User: The target is the CRISPR-associated protein Cas2 from Prevotellaceae.

Target sequence: MKIFLIIFQSDEEDVRNQLIGRIKGFGSWARISNTAWCIKSDCKNTVDIRDSLKGLLTNNSERLLVLNISDSAWASCYIPKEVTSWLKETN

Starting minibinder: MEEDDDSDGDAEAILAILVDVAKKAMNGDSDLSEDDIEFLLDVIYELAVEFGNDEAIAAYEKYKKKL

Co-folded model of the target and the binder:
Amino acid sequence: MKIFLIIFQSDEEDVRNQLIGRIKGFGSWARISNTAWCIKSDCKNTVDIRDSLKGLLTNNSERLLVLNISDSAWASCYIPKEVTSWLKETN
Amino acid sequence: MEEDDDSDGDAEAILAILVDVAKKAMNGDSDLSEDDIEFLLDVIYELAVEFGNDEAIAAYEKYKKKL
Repeated sequence: MKIFLIIFQSDEEDVRNQLIGRIKGFGSWARISNTAWCIKSDCKNTVDIRDSLKGLLTNNSERLLVLNISDSAWASCYIPKEVTSWLKETN
Repeated sequence: MEEDDDSDGDAEAILAILVDVAKKAMNGDSDLSEDDIEFLLDVIYELAVEFGNDEAIAAYEKYKKKL
């Protein structure tokens, strides 16, 4: 199980809504804000996720970042317990 | 104790993860480009200000100057 953090920025509501809808379709997800989402996935890598979401962007002022935080989330000693509990959930 | 505003614990936890990712990137332990790091720092600042997290704001200012 890999854990990804997806961060995006767009002034276009339609673009933001399409990104959110596709993010929810990747699997188990957690919303941090309107523009920052976590997902858990077995079958996709960072590039697959980024390419799928990048196709929804409509202009060069829009920004997208996909981070694999699987190792960072487990290695960091300052991650709050509540996030750690969600991240440690298996299946 | 309100519905949507009571999730700040989870968002603040993600802020801590973002700061850790940025710390590793500034130490050269990351594959992120400078453009990716700049966007990451902007997100950290936005969240840190929203939650009043002075430590994350200080991290932003430190890393932004190095960029």

Expert: All structures and effects on binding discussed here come from computational prediction, not from experiment.

User: What does E38D do to the starting design?

Expert: It is predicted to be neutral, so the starting design remains the template. Position 38 lies in the binder's second helix, where neither glutamate nor the shorter aspartate keeps a steady contact with the target.

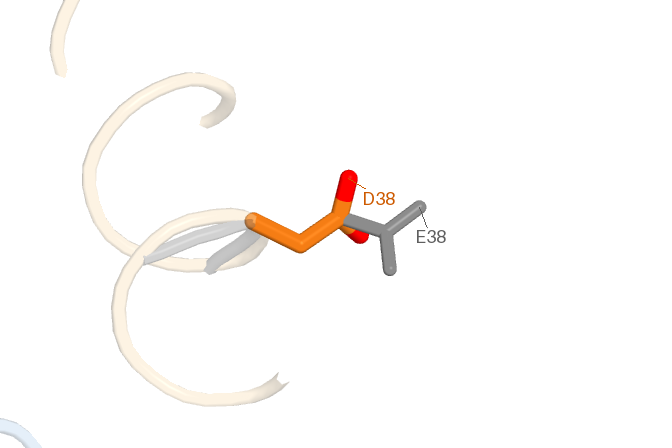
Close-up of E38D, with the old side chain gray and the new one orange; target residues, blue in the close-ups, are too distant to appear here. These views use one predicted model apiece and draw its polar contacts as dashes; the text goes by what most predictions agree on, which may be fewer bonds.

User: What about D4E+D10L+F39L?

Expert: Predicted affinity rises, and this variant becomes the template. In the binder's first helix, Asp10 only grazes the target's Val83, whereas Leu10 packs against its Ile32, Trp86 and Leu87, a nonpolar group that plausibly suits leucine better than a charge. In the second helix, Leu39 keeps Phe39's contacts with the target's Ile7, Arg63 and Leu64 but gives up Phe8, Gln9 and Leu65. Glu4, in the binder's N-terminal loop, just reaches the target's Arg31.

The binder also shifts. Its Asp35 gains a backbone hydrogen bond to the target's Arg63 and its Leu47 meets the target's Ile32, while its Leu18 and Leu40 each lose a packing contact. This round alone cannot apportion the credit.

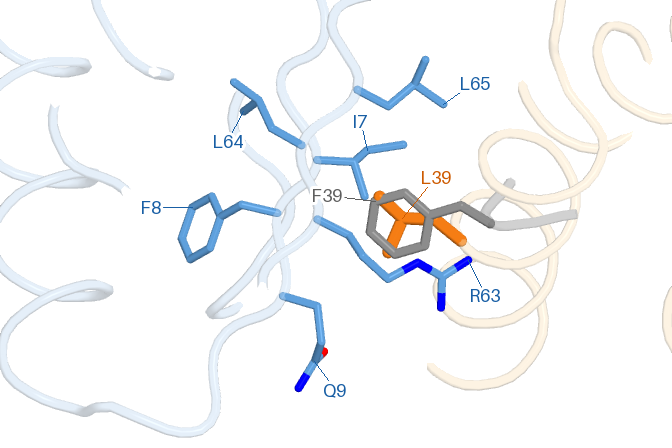
F39L beside the target's Ile7, Phe8, Gln9, Arg63, Leu64 and Leu65.

User: How does E3Y fare?

Expert: Predicted affinity holds level, and the template stays. The binder's Glu3 brushes the target's Arg31, while Tyr3 rests against the target's Trp86. An aromatic contact from this presumably flexible loop seems to add little.

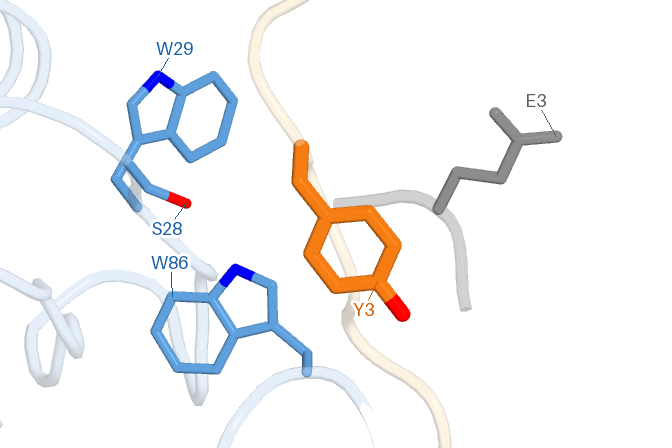
E3Y with the target's Ser28, Trp29 and Trp86.

User: What happens with I14L+L39V+D42H?

Expert: The variant is expected to be a much weaker binder and is dropped. The model cannot place it reliably, so only the template's contacts offer clues. The binder's Ile14 packs against the target's Leu5, Ile32 and Cys38, its Leu39 against Ile7, Arg63 and Leu64, and its Asp42 forms a salt bridge with Arg63. Leucine changes the branching at 14, valine shortens the reach at 39, and histidine removes the negative charge at 42. Any of these could be responsible.

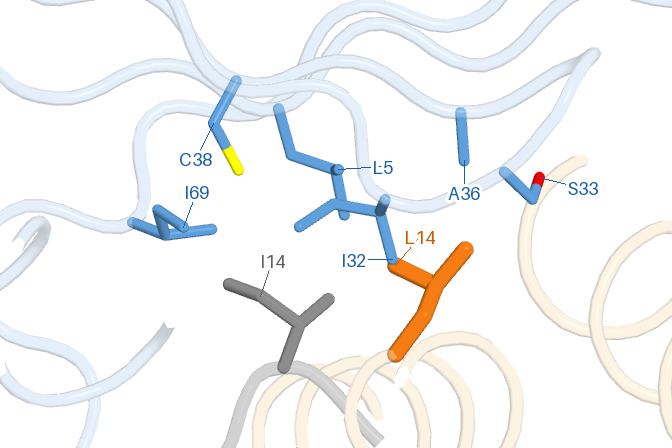
I14L among the target's Leu5, Ile32, Ser33, Ala36, Cys38 and Ile69.

User: And L18W+D20T+D36F?

Expert: This set is predicted to be strongly deleterious, so the template is unchanged. No dependable binding position emerges. In the template, the binder's Leu18 in the first helix lies against the target's Leu5, its Asp36 in the second lies against Leu65, and its Asp20 has no lasting contact. Large rings at two contact positions may crowd the interface, though the replacements are not tested separately.

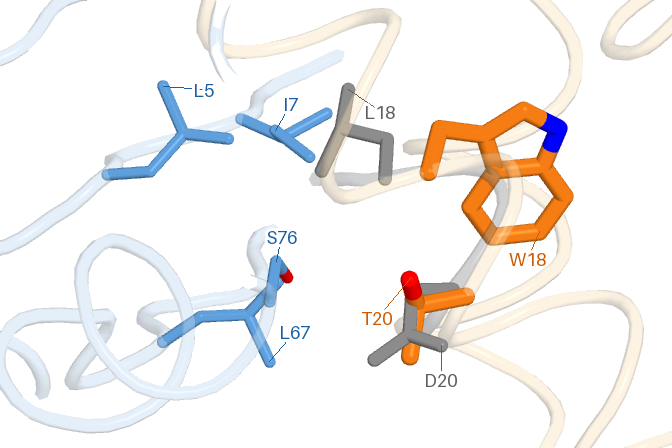
L18W and D20T near the target's Leu5, Ile7, Leu67 and Ser76.

User: What does L10D do?

Expert: Predicted affinity falls, and Leu10 is kept. The restored aspartate touches the target's Pro80 in place of Ile32, Trp86 and Leu87. The binder shifts, gaining some packing through its Ile17, Leu18 and Leu40, but losing Asp35's hydrogen bond and contacts from Asp36 and Leu39. This reversal isolates position 10 and shows that leucine contributes to the template's predicted binding, probably by covering nonpolar surface that a carboxylate suits poorly.

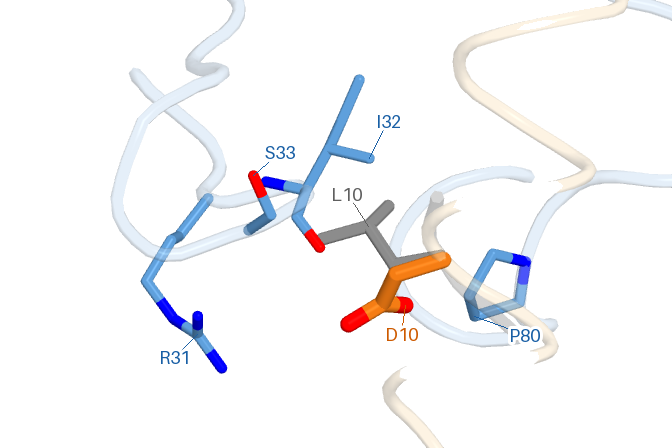
L10D with the target's Arg31, Ile32, Ser33 and Pro80.

User: How about L10Y?

Expert: It is predicted to diminish binding and is set aside. The binder's Tyr10 still reaches the target's Ile32, but trades Trp86 and Leu87 for Pro80. The binder moves, and its Ile14 and Leu18 both leave the target's Leu5, while its Asp35 loses the bond to Arg63. New contacts, including a hydrogen bond from the binder's Lys24 to the backbone of the target's Asp71, apparently do not compensate. The ring may be too bulky to let the first helix sit as before.

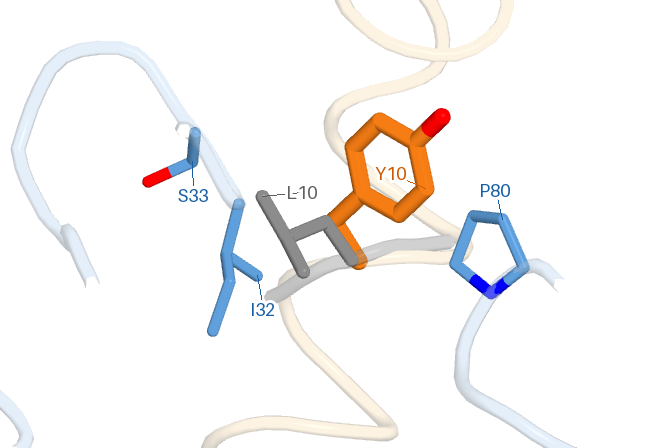
L10Y beside the target's Ile32, Ser33 and Pro80.

User: What is the effect of L40F?

Expert: By the model, the variant is far less likely to bind, so the template stands. The binder's Leu40, in the second helix, only lightly touches the target's Ile7, Leu65 and Leu67, and with phenylalanine no trustworthy arrangement is found. Light contact evidently need not mean spare room. The ring might clash with these strand residues or disturb the packing between the binder's helices.

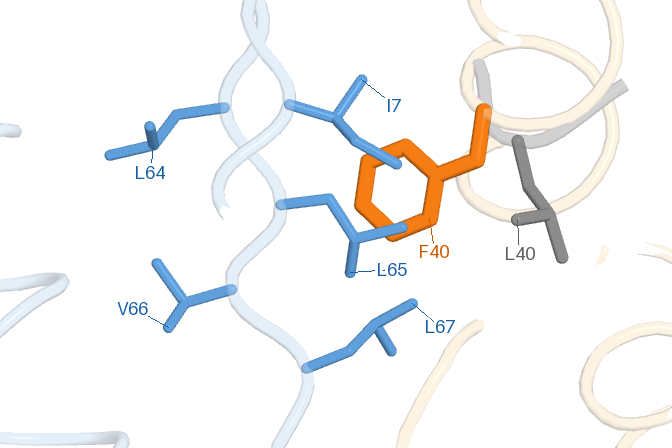
L40F with the target's Ile7, Leu64, Leu65, Val66 and Leu67.

User: What comes of E2Q+S7W+L39Q?

Expert: Predicted affinity falls sharply, and none of the three is kept. The variant's placement is too uncertain to read contacts from. In the template, the binder's Glu2 has no steady partner and its Ser7 skims the target's Arg31. Glutamine at 39 would put a polar amide where leucine meets the target's Ile7 and Leu64, which is a plausible cost, but the bulky tryptophan could also be at fault.

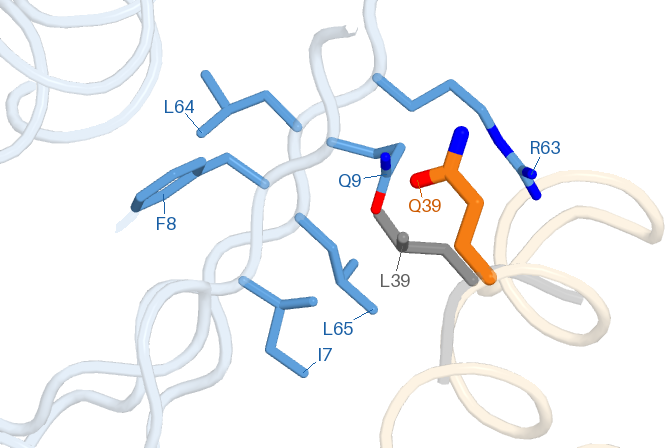
L39Q near the target's Ile7, Phe8, Gln9, Arg63, Leu64 and Leu65.

User: And D35N?

Expert: The replacement is predicted to be neutral and is not adopted. Aspartate and asparagine at this position in the binder's second helix make the same backbone hydrogen bond to the target's Arg63, so the charge appears dispensable.

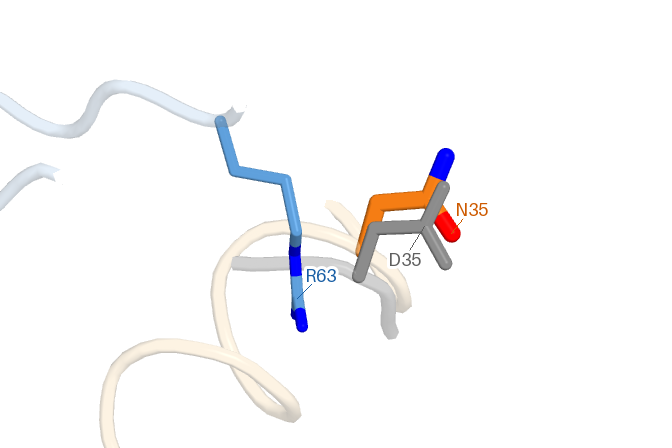
D35N beside the target's Arg63.

User: What does E2N+V43E do?

Expert: The pair is predicted to boost binding greatly, and it is carried into the template. In the binder's second helix, Val43 simply packs against the target's Ile7. Glu43 keeps that contact, adds Ala36, and hydrogen bonds to the target's Ser33 and Thr35. Its methylene groups can lie on nonpolar surface while its carboxylate accepts bonds from hydroxyls, a good match for this mixed site.

Meanwhile the binder's Asn2, unlike Glu2, packs against the target's Trp29 and hydrogen bonds to its backbone. Either replacement, or both, could account for the gain.

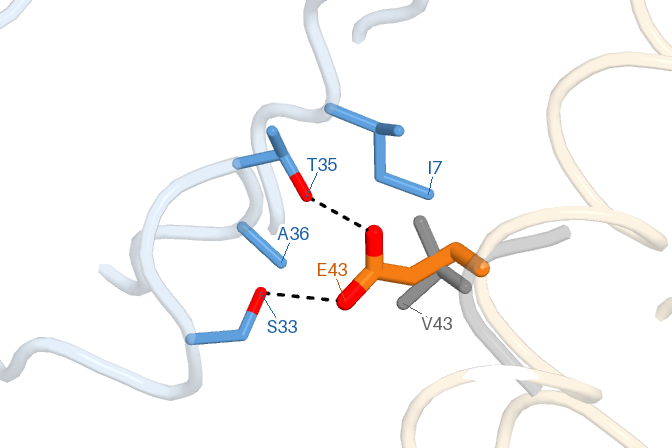
V43E with the target's Ile7, Ser33, Thr35 and Ala36.

User: How does E3Y+D20R fare on this template?

Expert: It is expected to be neither a stronger nor a weaker binder, so the template stays. Where the binder's Glu3 grazes the target's Trp29, Tyr3 packs against it and forms a backbone-to-backbone hydrogen bond with the target's Arg31, to no net advantage. The binder's position 20 makes no steady contact with either charge.

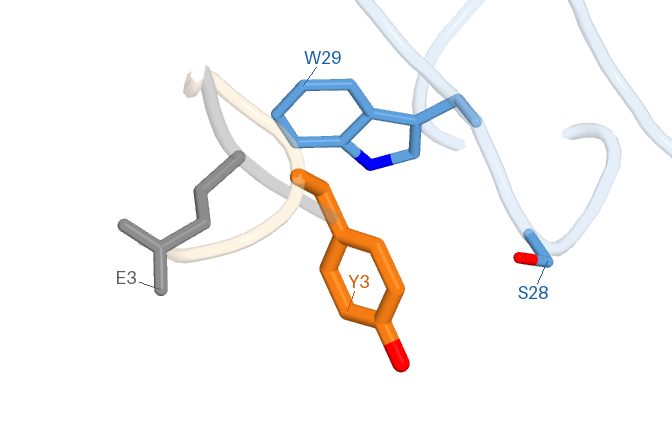
E3Y near the target's Ser28 and Trp29.

User: What about M1S?

Expert: This replacement is predicted to be beneficial and joins the template. The binder's Met1 makes only glancing contact with the target's Trp29, and Ser1 has no steady contact, so the contacts do not explain the gain.

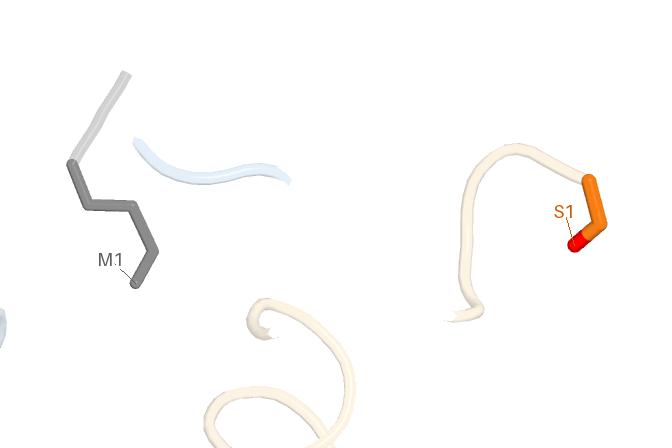
M1S, with no target residue near enough to be drawn.

User: What happens with E3K+G9N+E43K?

Expert: The model makes this variant much less likely to bind, and it is discarded. It has no reliable position on the target. In the current template, the binder's Glu3 forms a salt bridge with the target's Arg31, which lysine would tend to repel. Lysine at 43 also cannot accept the hydrogen bonds that glutamate can from the target's Ser33 and Thr35. The binder's Gly9 has no steady contact, but asparagine there cannot be cleared of blame.

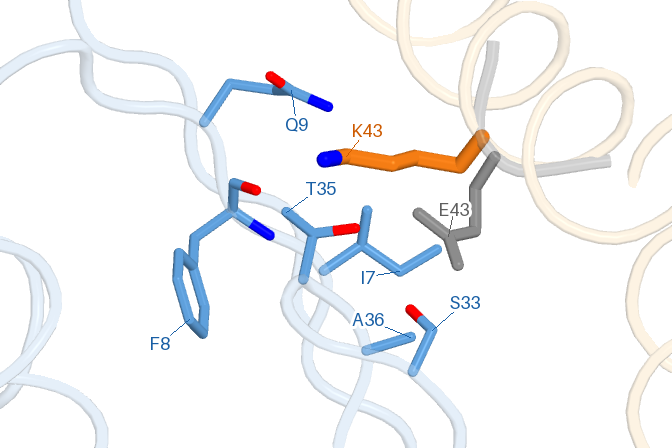
E43K with the target's Ile7, Phe8, Gln9, Ser33, Thr35 and Ala36.

User: And A13I+I14W+E43T?

Expert: These are predicted to diminish binding severely, leaving the template as it is. Again the model settles on no credible complex. The binder's Ala13 has no regular partner, but its Ile14 fits against the target's Leu5 and Ile32, where tryptophan may be too large. Threonine at 43 may be too short to reach the target's Ser33 and Thr35. The individual effects remain unresolved.

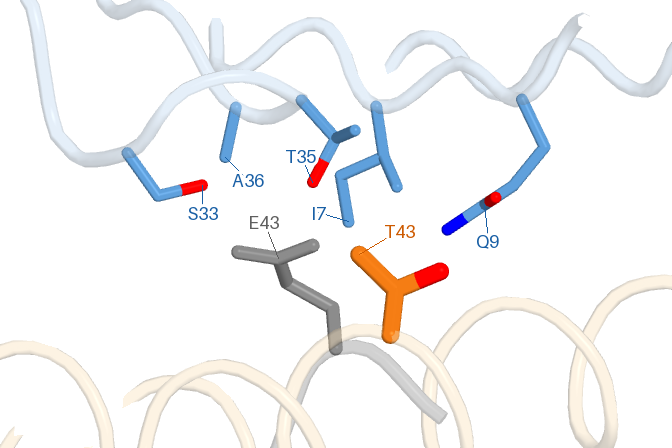
E43T near the target's Ile7, Gln9, Ser33, Thr35 and Ala36.

User: What does E38M do?

Expert: Predicted affinity is essentially unchanged, and Glu38 stays. Both side chains at this binder position merely brush the target's Arg63. Together with E38D, this suggests a tolerant spot at the edge of the interface.

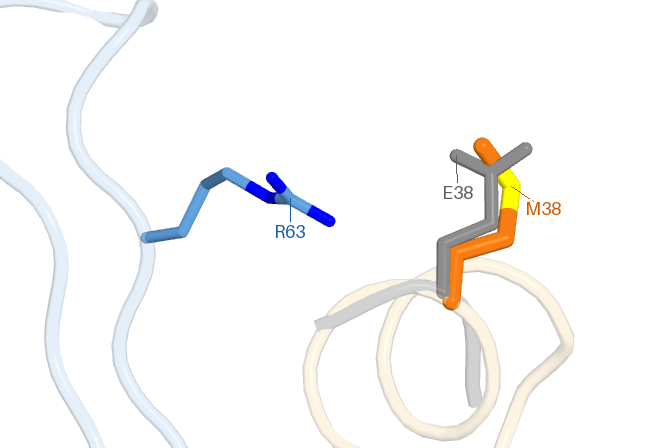
E38M beside the target's Arg63.

User: How does E3Y alone fare now that Ser1 is in place?

Expert: It is predicted to be neutral and is not taken up. The binder's Glu3 salt bridge to the target's Arg31 gives way to Tyr3 packing against Ala30, with backbone-to-backbone hydrogen bonds to Trp29 and Arg31. The binder's Ser1 and Asn2 also gain hydrogen bonds, to the target's Ser28, Trp86 and Trp29. The loop seems to have several about equally favorable ways to lie.

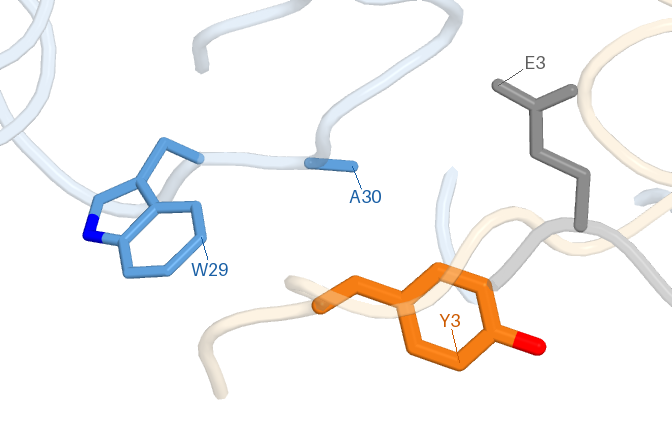
E3Y with the target's Trp29 and Ala30.

User: What is the effect of L10F?

Expert: The variant is expected to be a weaker binder, so Leu10 remains. In this template the leucine packs against the target's Ile32, whereas phenylalanine also touches Ala30, Cys38, Val83 and Trp86. The binder's Ile14 and Val21 gain packing too, so the contacts alone do not explain the decline. Since tyrosine also does worse than leucine, an aromatic ring may fit here only with some strain.

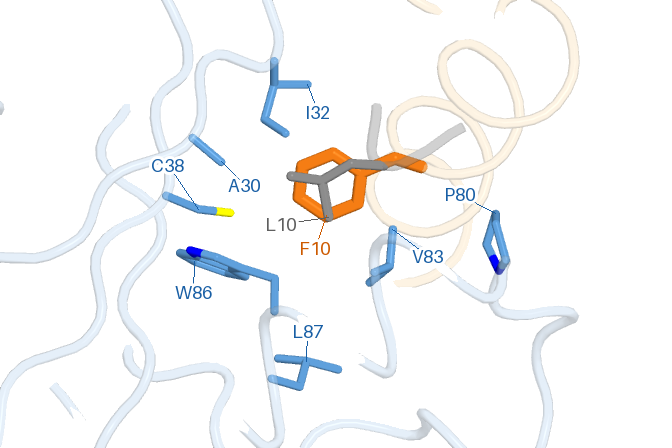
L10F among the target's Ala30, Ile32, Cys38, Pro80, Val83, Trp86 and Leu87.

User: Which design is best overall?

Expert: The template carrying M1S+E2N+D4E+D10L+F39L+V43E. It is expected to be a much stronger binder than the starting design, and its interface is modelled with confidence.

Final sequence: SNEEDDSDGLAEAILAILVDVAKKAMNGDSDLSEDDIELLLDEIYELAVEFGNDEAIAAYEKYKKKL

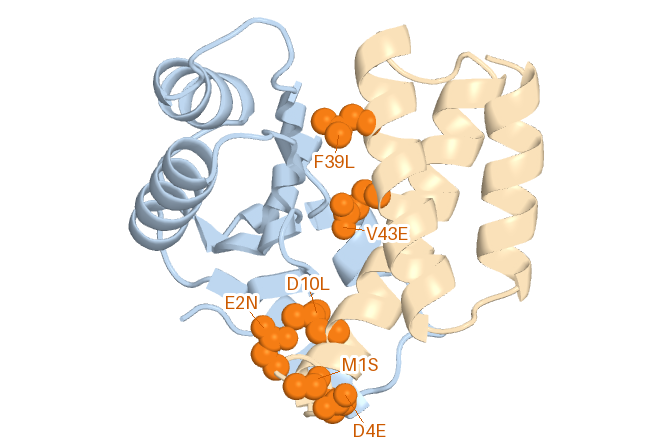
The whole final complex, with the target pale blue, the binder pale orange and the side chains that differ from the start as orange spheres.

User: What does this target want from a binder?

Expert: The predictions favor two helices laying aliphatic side chains across the target's nonpolar strands. The binder's Leu10, Ile14 and Leu47 cover the target's Ile32, and its Ile14, Leu18 and Leu39 cover Leu5 and Ile7. Its Leu39 and Asp36 also meet the target's Leu65, its Leu32 meets Leu67, and its Ile17 meets Ile69 and Ser72. Leucine at 10 has the most direct support, outperforming aspartate, tyrosine and phenylalanine.

Around that core, the favored design uses acidic side chains. The binder's Glu43 hydrogen bonds to the target's Ser33 and Thr35, its Glu46 to Thr35, and its Asp42 and Glu3 pair with Arg63 and Arg31. Binder positions 3, 35 and 38 tolerate the single replacements tried, and serine is preferred to methionine at 1.

The predictions argue against aromatic rings at binder positions 10 and 40. Less certainly, since these come only in combinations, they disfavor tryptophan at 14 or 18, valine or glutamine at 39, and loss of the carboxylate at 42 or 43. A side chain that fits appears to matter more than one that touches more of the target.